# An antibody Fv against the toxin CcdB

The target is CcdB, a bacterial toxin that poisons DNA gyrase: MARFDVFLGSGNAPYLLDVQANELSDLNTRVVVPLIPVSEAPKPAQALNPIFKVDGAQCVMVTQYLAAIPAKTLKKATCSLADRRDEITAALDLLFFGF

The starting Fv: VH: DVQLQESGPSLVKPSQTLSLTCSVTGDSIINRSWSWIRKFPGNRLEYMGYVFVFGSTLYNPSLKSRISITRDTSKNQYYLDLNSVTTEDTATYYCANYSGDYWGQGTLVTVSA VL: DIVLTQSPATLSVTPGNSVSLSCRASQSVDDWLHWYQQKSHESPRLLIKYASELASGIPSRFSGSGSGTDFTLSINSVETEDFGMYFCQQFDENSSTFGGGTKLEIK

In silico complex, binder last:
């Protein structure tokens, strides 16, 4: 598994975006952000909640609801958003630093 | 097909808590986001709040923290609690999914001494 | 709070004619605006989502347009089943509100 891989979620979020640095892959937890279809998500705040296409559906990165989960619950990645890393890191910077 | 049904008291006294249940069939409530809306006499609609698919809530600020929306995934139900009601809370209460595709039939709640 | 102002409050129309209903937001809601129909003793029915997307099962005589602050619901060739109340609803990141409604009635 690698940073910016997208995994199927269970129940509470259909997808999980891995935002943890690859250098920290030996930890037994991963920090993830939910990716929620637009129809089920709060209205996205501009740069905080970018939208990505996952399995043909438009999904909102709900950055402010990031969580740590057991690494073993992340199975096979369905895709990667590594080509959109600048938008993802900008959203995380906005959450943590405000700019 | 997704169906919603409101249940609860039709009469509540002032200062009490109004508690309503929305029962959902045809889908698991963990797959969607859900809302409560009410319609006042005179045809004014008011959104009351949402519980999102990941469990967080968003409430109408005008309800001044007297609202609580919760869910019980094992019963496939979600709930409205509205504290300290007044006669101004007399309305027809609807449950609906967040995107507005599915609505319950509505339940009239009268707040009266 | 974002205020939605619907106009006119009442619109009288002869069946077969076309009408347009207005919803104006006090600040931009982008395209995050829905339109609903509600007939007497019925629940609201979603007509248009995201300003212009026709909801499932809704006749093509209904259409929506606009973005930002000015939105329009159009009904081409009004049918007798179309009479009732029409509401717009907006979403922002903090809340949601409804417009005051437009009553569409037979002339």
């Amino acid at each position: 598994m690698a940073r910016f891989d997208v995994f199927l979620g269970s129940g509470n979020a259909p997808y999980l975006l891995d935002v943890q640095a690859n250098e920290l892959s030996d930890l037994n937890t991963r920090v993830v952000v939910p990716l929620i279809p637009v129809s089920e998500a709060p209205k996205p705040a501009q740069a905080l909640n970018p939208i990505f296409k996952v399995d043909g559906a438009q999904c909102v990165m709900v950055t402010q609801y990031l969580a740590a989960i057991p690494a073993k619950t992340l199975k096979k990645a369905t895709c990667s958003l590594a080509d959109r890393r600048d938008e993802i890191t900008a959203a995380l910077d906005l959450l943590f630093f405000g700019f | 097909d997704v169906q919603l049904q409101e249940s609860g008291p039709s009469l509540v006294k002032p200062s009490q808590t109004l508690s309503l249940t929305c029962s959902v069939t045809g889908d698991s409530i963990i797959n969607r986001s859900w809302s409560w809306i009410r319609k006042f006499p005179g045809n004014r609609l008011e959104y009351m709040g949402y519980v999102f698919v990941f469990g967080s809530t968003l409430y109408n600020p005008s309800l001044k923290s007297r609202i609580s929306i919760t869910r019980d995934t094992s019963k496939n139900q979600y709930y409205l609690d509205l504290n300290s009601v007044t006669t101004e809370d007399t309305a027809t209460y609807y449950c609906a999914n967040y995107s507005g595709d599915y609505w319950g039939q509505g339940t009239l709640v009268t707040v009266s001494a | 709070d974002i205020v939605l102002t619907q106009s006119p409050a009442t619109l009288s129309v002869t069946p077969g004619n076309s009408v347009s209903l207005s919803c104006r937001a006090s600040q931009s809601v982008d395209d995050w605006l829905h339109w609903y129909q509600q007939k007497s003793h019925e629940s609201p029915r979603l007509l248009i989502k995201y300003a212009s997307e026709l909801a499932s099962g809704i006749p093509s005589r209904f259409s929506g347009s606009g973005s930002g602050t000015d939105f329009t619901l159009s009904i081409n060739s009004v049918e007798t089943e179309d009479f009732g109340m029409y509401f717009c609803q907006q979403f922002d990141e903090n809340s949601s509100t409804f417009g005051g409604g437009t009553k569409l009635e037979i002339k």

Numbering runs sequentially along each chain, without an antibody scheme. Binder residues are always marked heavy or light; unmarked residues belong to CcdB. All structures and binding outcomes here are computed predictions, and none has been measured.

The site centers on CcdB's short V38–E40 helix and the A41–A45 loop that follows. Nearby lie a largely hydrophobic patch (P34, I36, V62, Y65) and the G11–A13 loop. At the start, heavy R32, heavy S33 and heavy Y98 gather around E40, while heavy F54 lies on the patch. Light W32 rests against V38, K43 and P44, and light D30 forms a salt bridge with K43. Each variant is compared with the working design, the best one so far.

## The E40–A45 stretch and its flanks

Heavy V53I + heavy Y98F is predicted to bind more tightly than the start. Without its hydroxyl, heavy 98 gives up a hydrogen bond to the A41 backbone, but the ring stays on E40 and A41 and adds P42. Heavy 53 leaves I36 for N12, to which its backbone hydrogen bonds. Heavy F52 picks up I36, V62 and Y65, although it and heavy F54 both leave P42. Better nonpolar packing may outweigh the lost bond, but neither swap is tested alone. Both are carried forward.

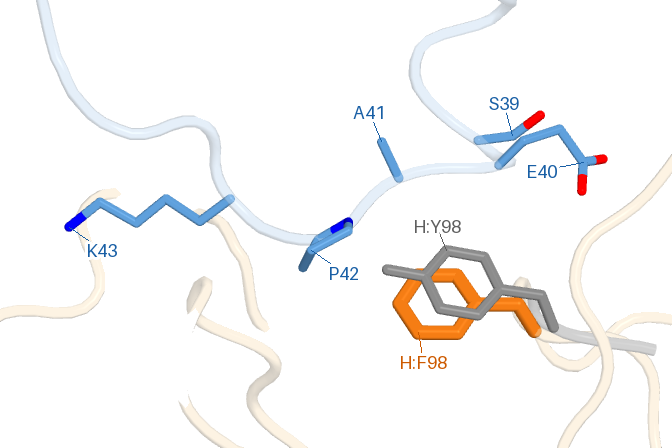
Heavy Y98F beside E40, A41 and P42, with the old side chain gray, the new one orange and target residues blue. These views use one predicted model apiece and draw its polar contacts as dashes; only those that persist from model to model count as bonds in the text.

Heavy I30E + light W32Y + light E93D is a large predicted loss, and the Fv can no longer be placed reliably on CcdB. Heavy I30 and light E93 only graze the target, whereas light W32 spans V38, P42, K43 and P44. A plausible cause is that tyrosine cannot cover the surface that the broader indole does.

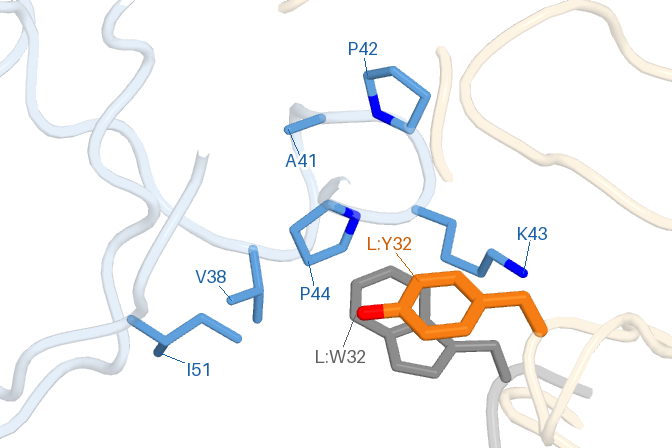
Light W32Y near V38, P42, K43 and P44.

With heavy I30E + heavy S56E + light E93R, the Fv is expected to be a stronger binder. Light 93, previously just skimming P42 and K43, now lies against A45. Heavy 30 loses its faint contact with G11 and N12, and heavy 56 trades a hydrogen bond to Y65 for a glancing touch. Arginine's reach may help, though the contacts explain the gain only in part. All three swaps join the working design.

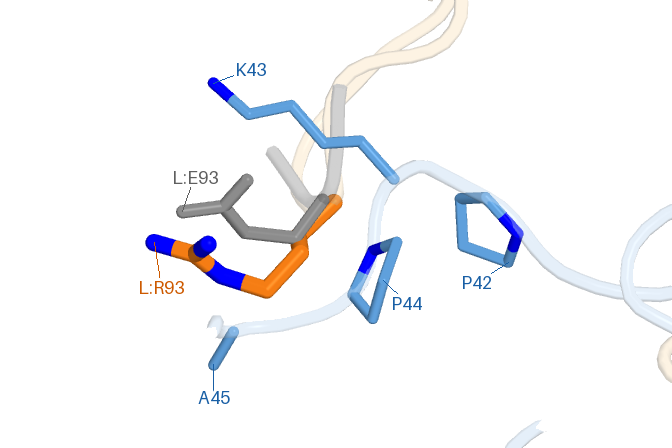
Light E93R along the loop from P42 to A45.

## The heavy loops around E40 and I36

Heavy N31Y + heavy S33Y + heavy Y50P + heavy F98Y is computed to be strongly unfavorable, with no dependable binding arrangement. In the working design, heavy N31 meets N12, heavy Y50 meets P42, and heavy S33 sits close enough to E40 for hydrogen bonds involving both backbones. Tyrosine may be too bulky for that close approach, and proline could distort the strand leading into CDR-H2.

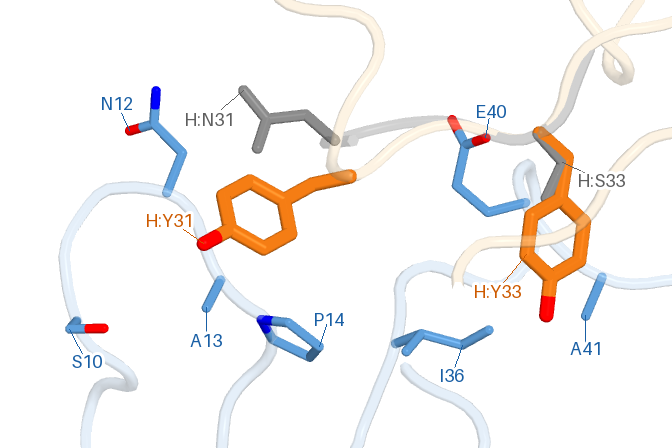
Heavy S33Y and heavy N31Y, overlaid on the earlier pose, near N12, I36 and E40.

Heavy R32M + heavy F54N + light F91L + light R93A is predicted to bind far more weakly, and its position on the target is uncertain. Methionine cannot replace the salt bridge from heavy R32 to E40. Small, polar asparagine is a poor substitute for a ring lying across P14, P34, I36 and Y65, and alanine shortens the side chain that reaches A45. Any of these could contribute.

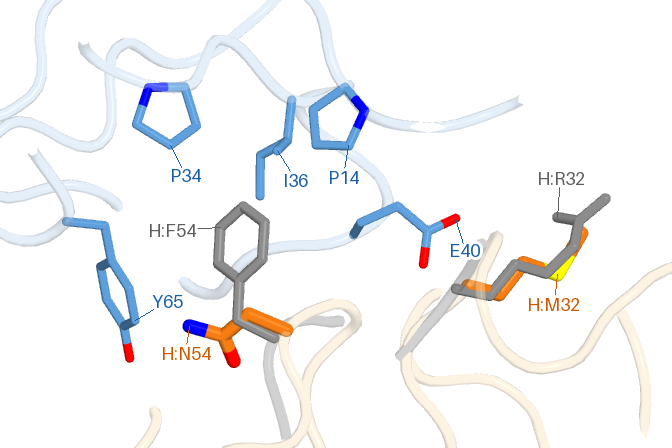
Heavy F54N and heavy R32M, placed on the earlier pose, with P34, I36, E40 and Y65.

A large predicted loss follows from heavy N31V + heavy S33D + light R93T. No convincing complex emerges, so only the old contacts, with N12, E40 and A45 respectively, offer clues. Aspartate would put a negative charge where serine hydrogen bonds to the acidic E40, making repulsion a reasonable suspect.

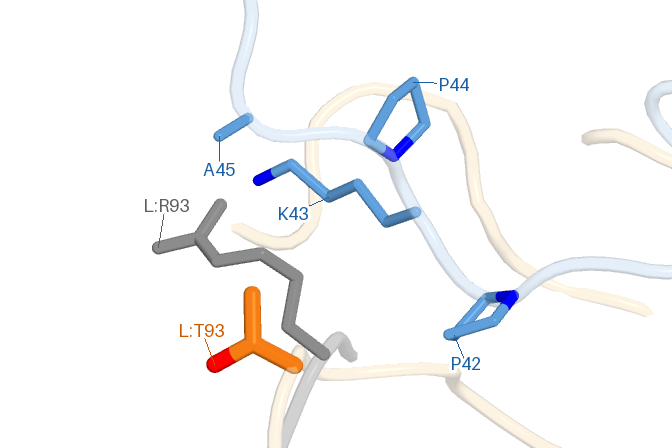
Light R93T, superimposed on the earlier pose, beside K43, P44 and A45.

Heavy R32V + heavy F52G + heavy F98Y + light Y50D is expected to be a much weaker binder, without a settled docking geometry. Valine removes the charge paired with E40, and glycine deletes the ring covering I36, A41 and Y65. Light Y50 only brushes V38 and S39, so the heavy swaps seem the likelier cause.

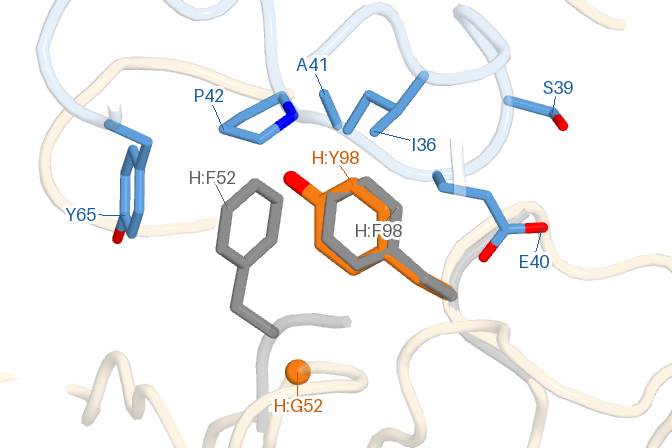
Heavy F98Y and heavy F52G, overlaid on the earlier pose, around I36, E40, A41 and Y65.

Heavy N31D + heavy F52T + heavy S99M + light S28I is computed to be very unfavorable and gives no trustworthy placement. Threonine probably cannot bridge I36, A41 and Y65 as heavy F52 does, while methionine may crowd the spot where the small heavy S99 meets S39. The swaps near N12 and K43 cannot be judged separately.

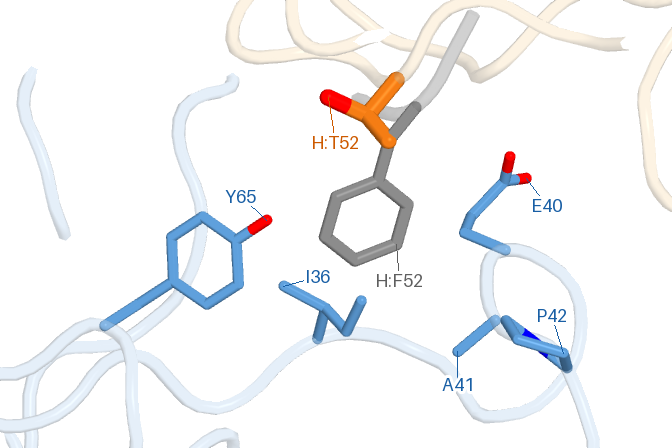
Heavy F52T, set on the earlier pose, among I36, A41 and Y65.

## The chains on either side of P42 and K43

Heavy F98Q + light V29P + light D30E brings a large predicted loss, leaving the binding mode unresolved. Flexible, polar glutamine replaces the flat ring over E40, A41 and P42. Light D30E keeps the charge that pairs with K43, but its extra length, or a proline next door, could misalign that salt bridge.

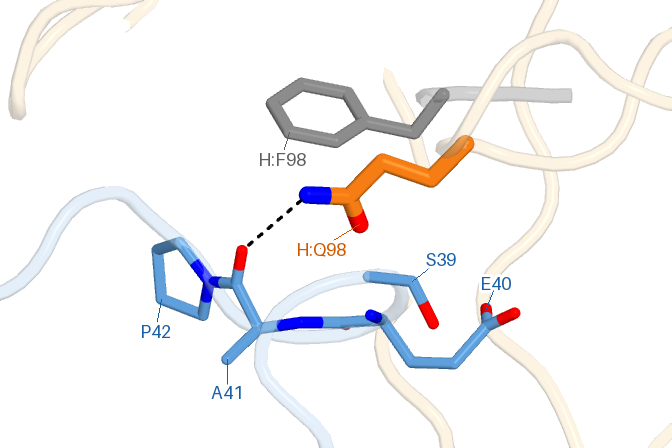
Heavy F98Q next to S39, E40, A41 and P42.

Heavy D101E + light S28T + light D31N + light F91L is predicted to bind more tightly. The contacts do not show why. Heavy 101 and light 31 have no lasting contact with CcdB before or after, and light 28 still only grazes K43. Light 91 keeps its backbone-to-backbone hydrogen bond with K43, which needs no aromatic ring. An indirect effect on loop shape is possible, and the working design takes all four swaps.

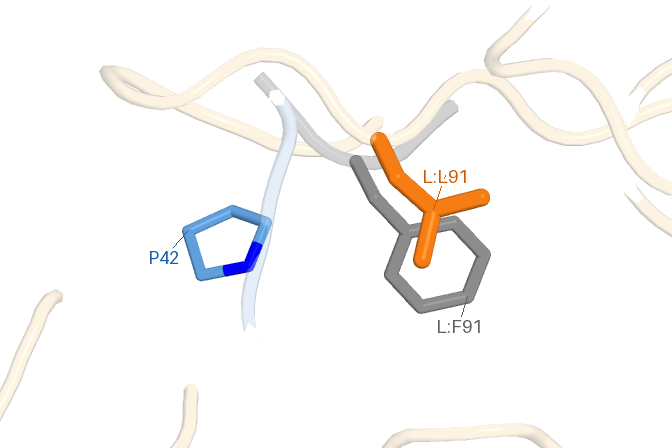
Light F91L beside P42.

## The N12 loop and the rim of the site

Heavy W34L + heavy I53F + heavy F54N + light L33F is expected to be a far weaker binder, with no well-defined complex. Heavy I53 leans on N12, and heavy F54 covers N12, A13, P34, I36 and Y65, so asparagine presumably forfeits considerable packing. Heavy W34 and light L33 make no persistent target contact, but changing them might disturb the support beneath the loops.

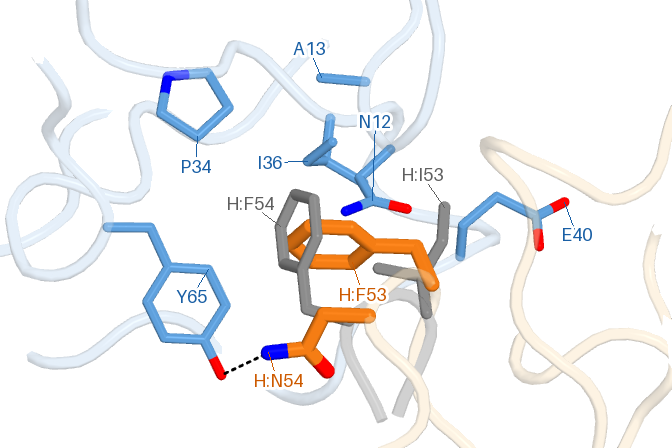
Heavy F54N and heavy I53F with N12, A13, P34, I36 and Y65.

For heavy N31Y + heavy R32E + light D92E + light R93G, the predicted loss is large and the Fv's orientation is in doubt. Reversing the charge at heavy 32 would turn a salt bridge with E40 into repulsion, and glycine removes the side chain resting on A45. These seem more consequential than the swaps at heavy N31 and light D92, whose contacts are marginal.

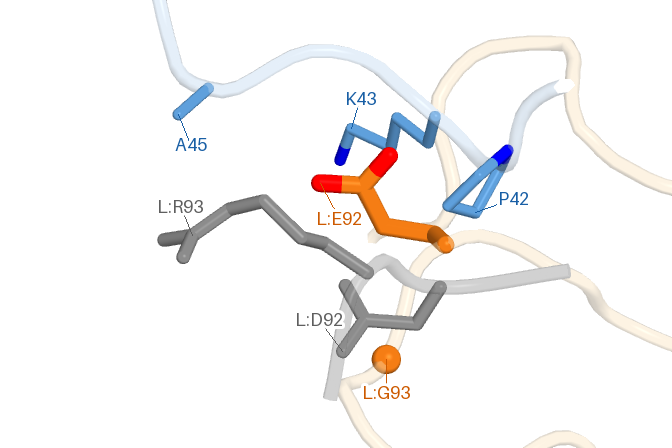
Light R93G and light D92E, overlaid on the earlier pose, near P42, K43 and A45.

Heavy N31R + heavy E56D + light L91F is predicted to bind about as well as the working design. Heavy 31 makes fuller contact with N12, and heavy I53 gains I36, with no net benefit. Heavy E56 by now hydrogen bonds to Y65 and lies against it, and aspartate does the same. Light 91 keeps its backbone bond to K43. These positions appear to allow some variation, but the swaps are not kept.

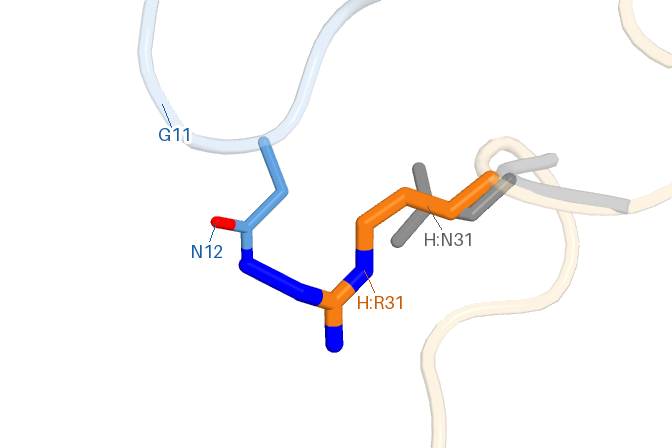
Heavy N31R beside G11 and N12.

Heavy S99A + light D92W is computed to be highly unfavorable, and no reliable fit is found. Alanine removes a hydroxyl beside S39, while tryptophan replaces a small acid at the fringe of P42 and K43. Crowding or the loss of negative charge near the lysine could be responsible, though the serine may matter too.

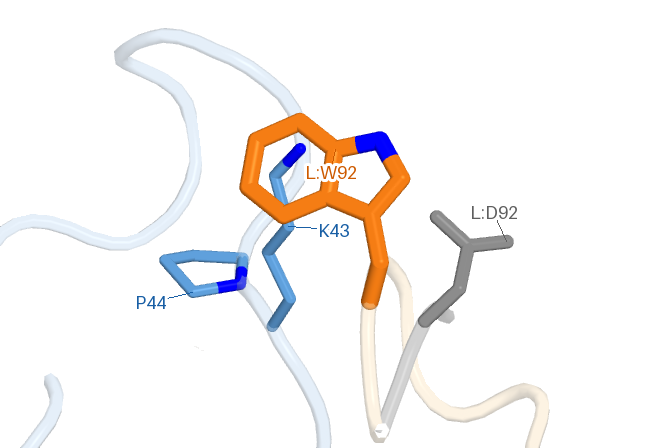
Light D92W, placed on the earlier pose, next to K43 and P44.

## CDR-H2 and the hydrophobic patch

Heavy E30T + heavy I53F + heavy F98Y is predicted to bind much more weakly. Heavy 30 remains peripheral, while heavy 53 extends from N12 to P14, I36 and E40. However, heavy F52 leaves I36 and Y65 for P42, heavy 98 loses P42, and light L91 loses its backbone bond to K43. The added ring may displace its neighbor, or the restored hydroxyl may shift the fit. One residue can gain contacts while the interface as a whole suffers.

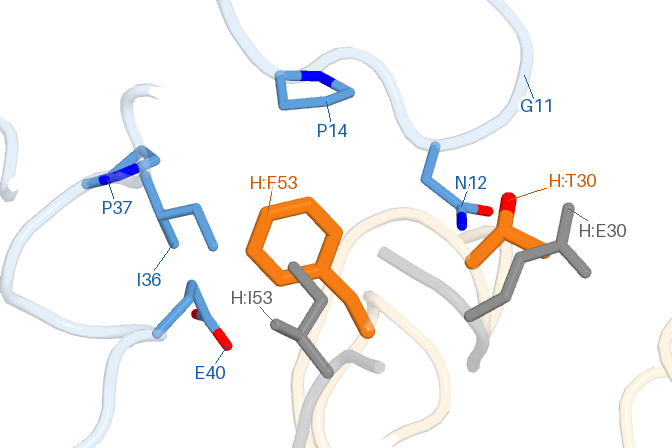
Heavy I53F and heavy E30T near G11, N12, P14, I36 and E40.

Heavy F52P + heavy F54Y gives a large predicted loss. Heavy 52 drops its contacts with I36, A41 and Y65. Tyrosine at heavy 54 still covers P34, I36 and Y65 but exchanges N12 and A13 for P14, and heavy E56 loses its hydrogen bond to Y65. Proline looks the more disruptive swap, since it removes an aromatic ring and constrains the backbone, but its effect is not isolated.

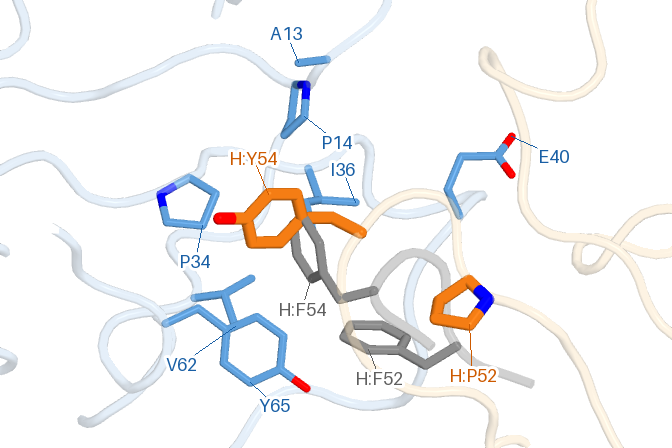
Heavy F54Y and heavy F52P with P14, P34, I36 and Y65.

Heavy N31K + heavy F54S + light W32A + light Y50P is expected to be a much weaker binder and has no clear seat on CcdB. Small side chains replace both the heavy ring on the hydrophobic patch and the light indole across V38 and P42–P44. Proline also replaces light Y50, which hydrogen bonds to the V38 backbone. Stripping aromatic surface from both chains probably leaves too little to hold the site.

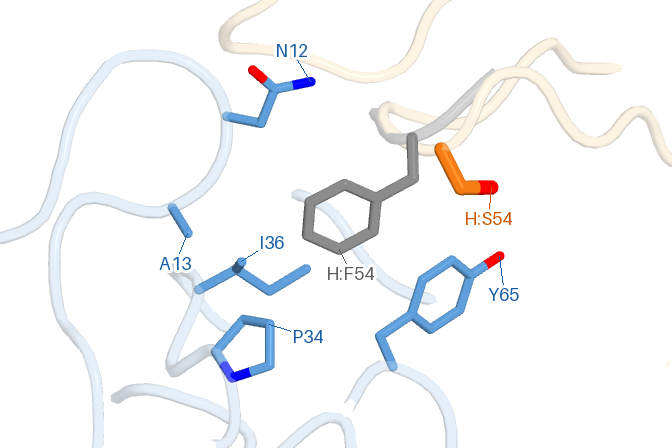
Heavy F54S, superimposed on the earlier pose, among N12, P34, I36 and Y65.

## What CcdB wants from a binder

The best design combines heavy I30E + heavy V53I + heavy S56E + heavy Y98F + heavy D101E with light S28T + light D31N + light F91L + light E93R. It is predicted to bind far more tightly than the start, with a confidently modelled interface.

Its sequence: VH: DVQLQESGPSLVKPSQTLSLTCSVTGDSIENRSWSWIRKFPGNRLEYMGYVFIFGETLYNPSLKSRISITRDTSKNQYYLDLNSVTTEDTATYYCANFSGEYWGQGTLVTVSA VL: DIVLTQSPATLSVTPGNSVSLSCRASQTVDNWLHWYQQKSHESPRLLIKYASELASGIPSRFSGSGSGTDFTLSINSVETEDFGMYFCQQLDRNSSTFGGGTKLEIK

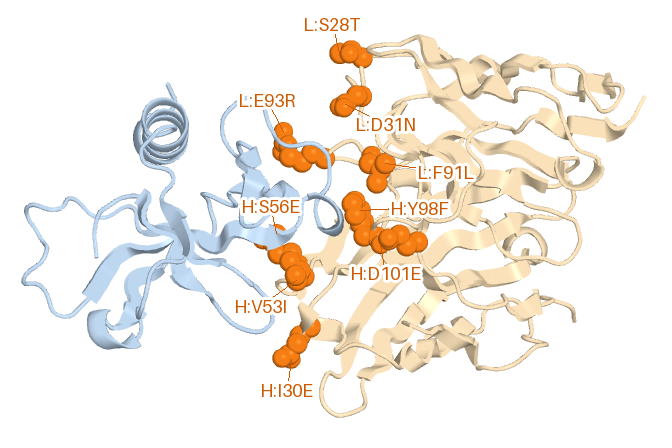
The final complex, with CcdB pale blue, the Fv pale orange and side chains that differ from the start as orange spheres.

Because every variant combines swaps, the preferences at single positions are inferences. The predictions favor broad aromatic cover: heavy F52 and heavy F54 over I36 and Y65, heavy F98 over E40–P42, and light W32 across V38 and P42–P44. Tyrosines at heavy 50 and light 50 add contacts with P42 and V38 respectively. The favored combinations have isoleucine at heavy 53, an acid at heavy 56 beside Y65, and arginine at light 93 reaching A45.

They also favor an opposite charge for each of the site's charged residues, heavy R32 for E40 and light D30 for K43, with small serines at heavy 33 and heavy 99 against the helix. Light 91 holds K43 through its backbone and accepts leucine or phenylalanine.

The changes to avoid are those that accompany large predicted losses: shrinking the aromatic side chains, placing acids next to E40, adding bulk at heavy 33, heavy 53 or light 92, restoring tyrosine at heavy 98, and introducing proline into the binding loops.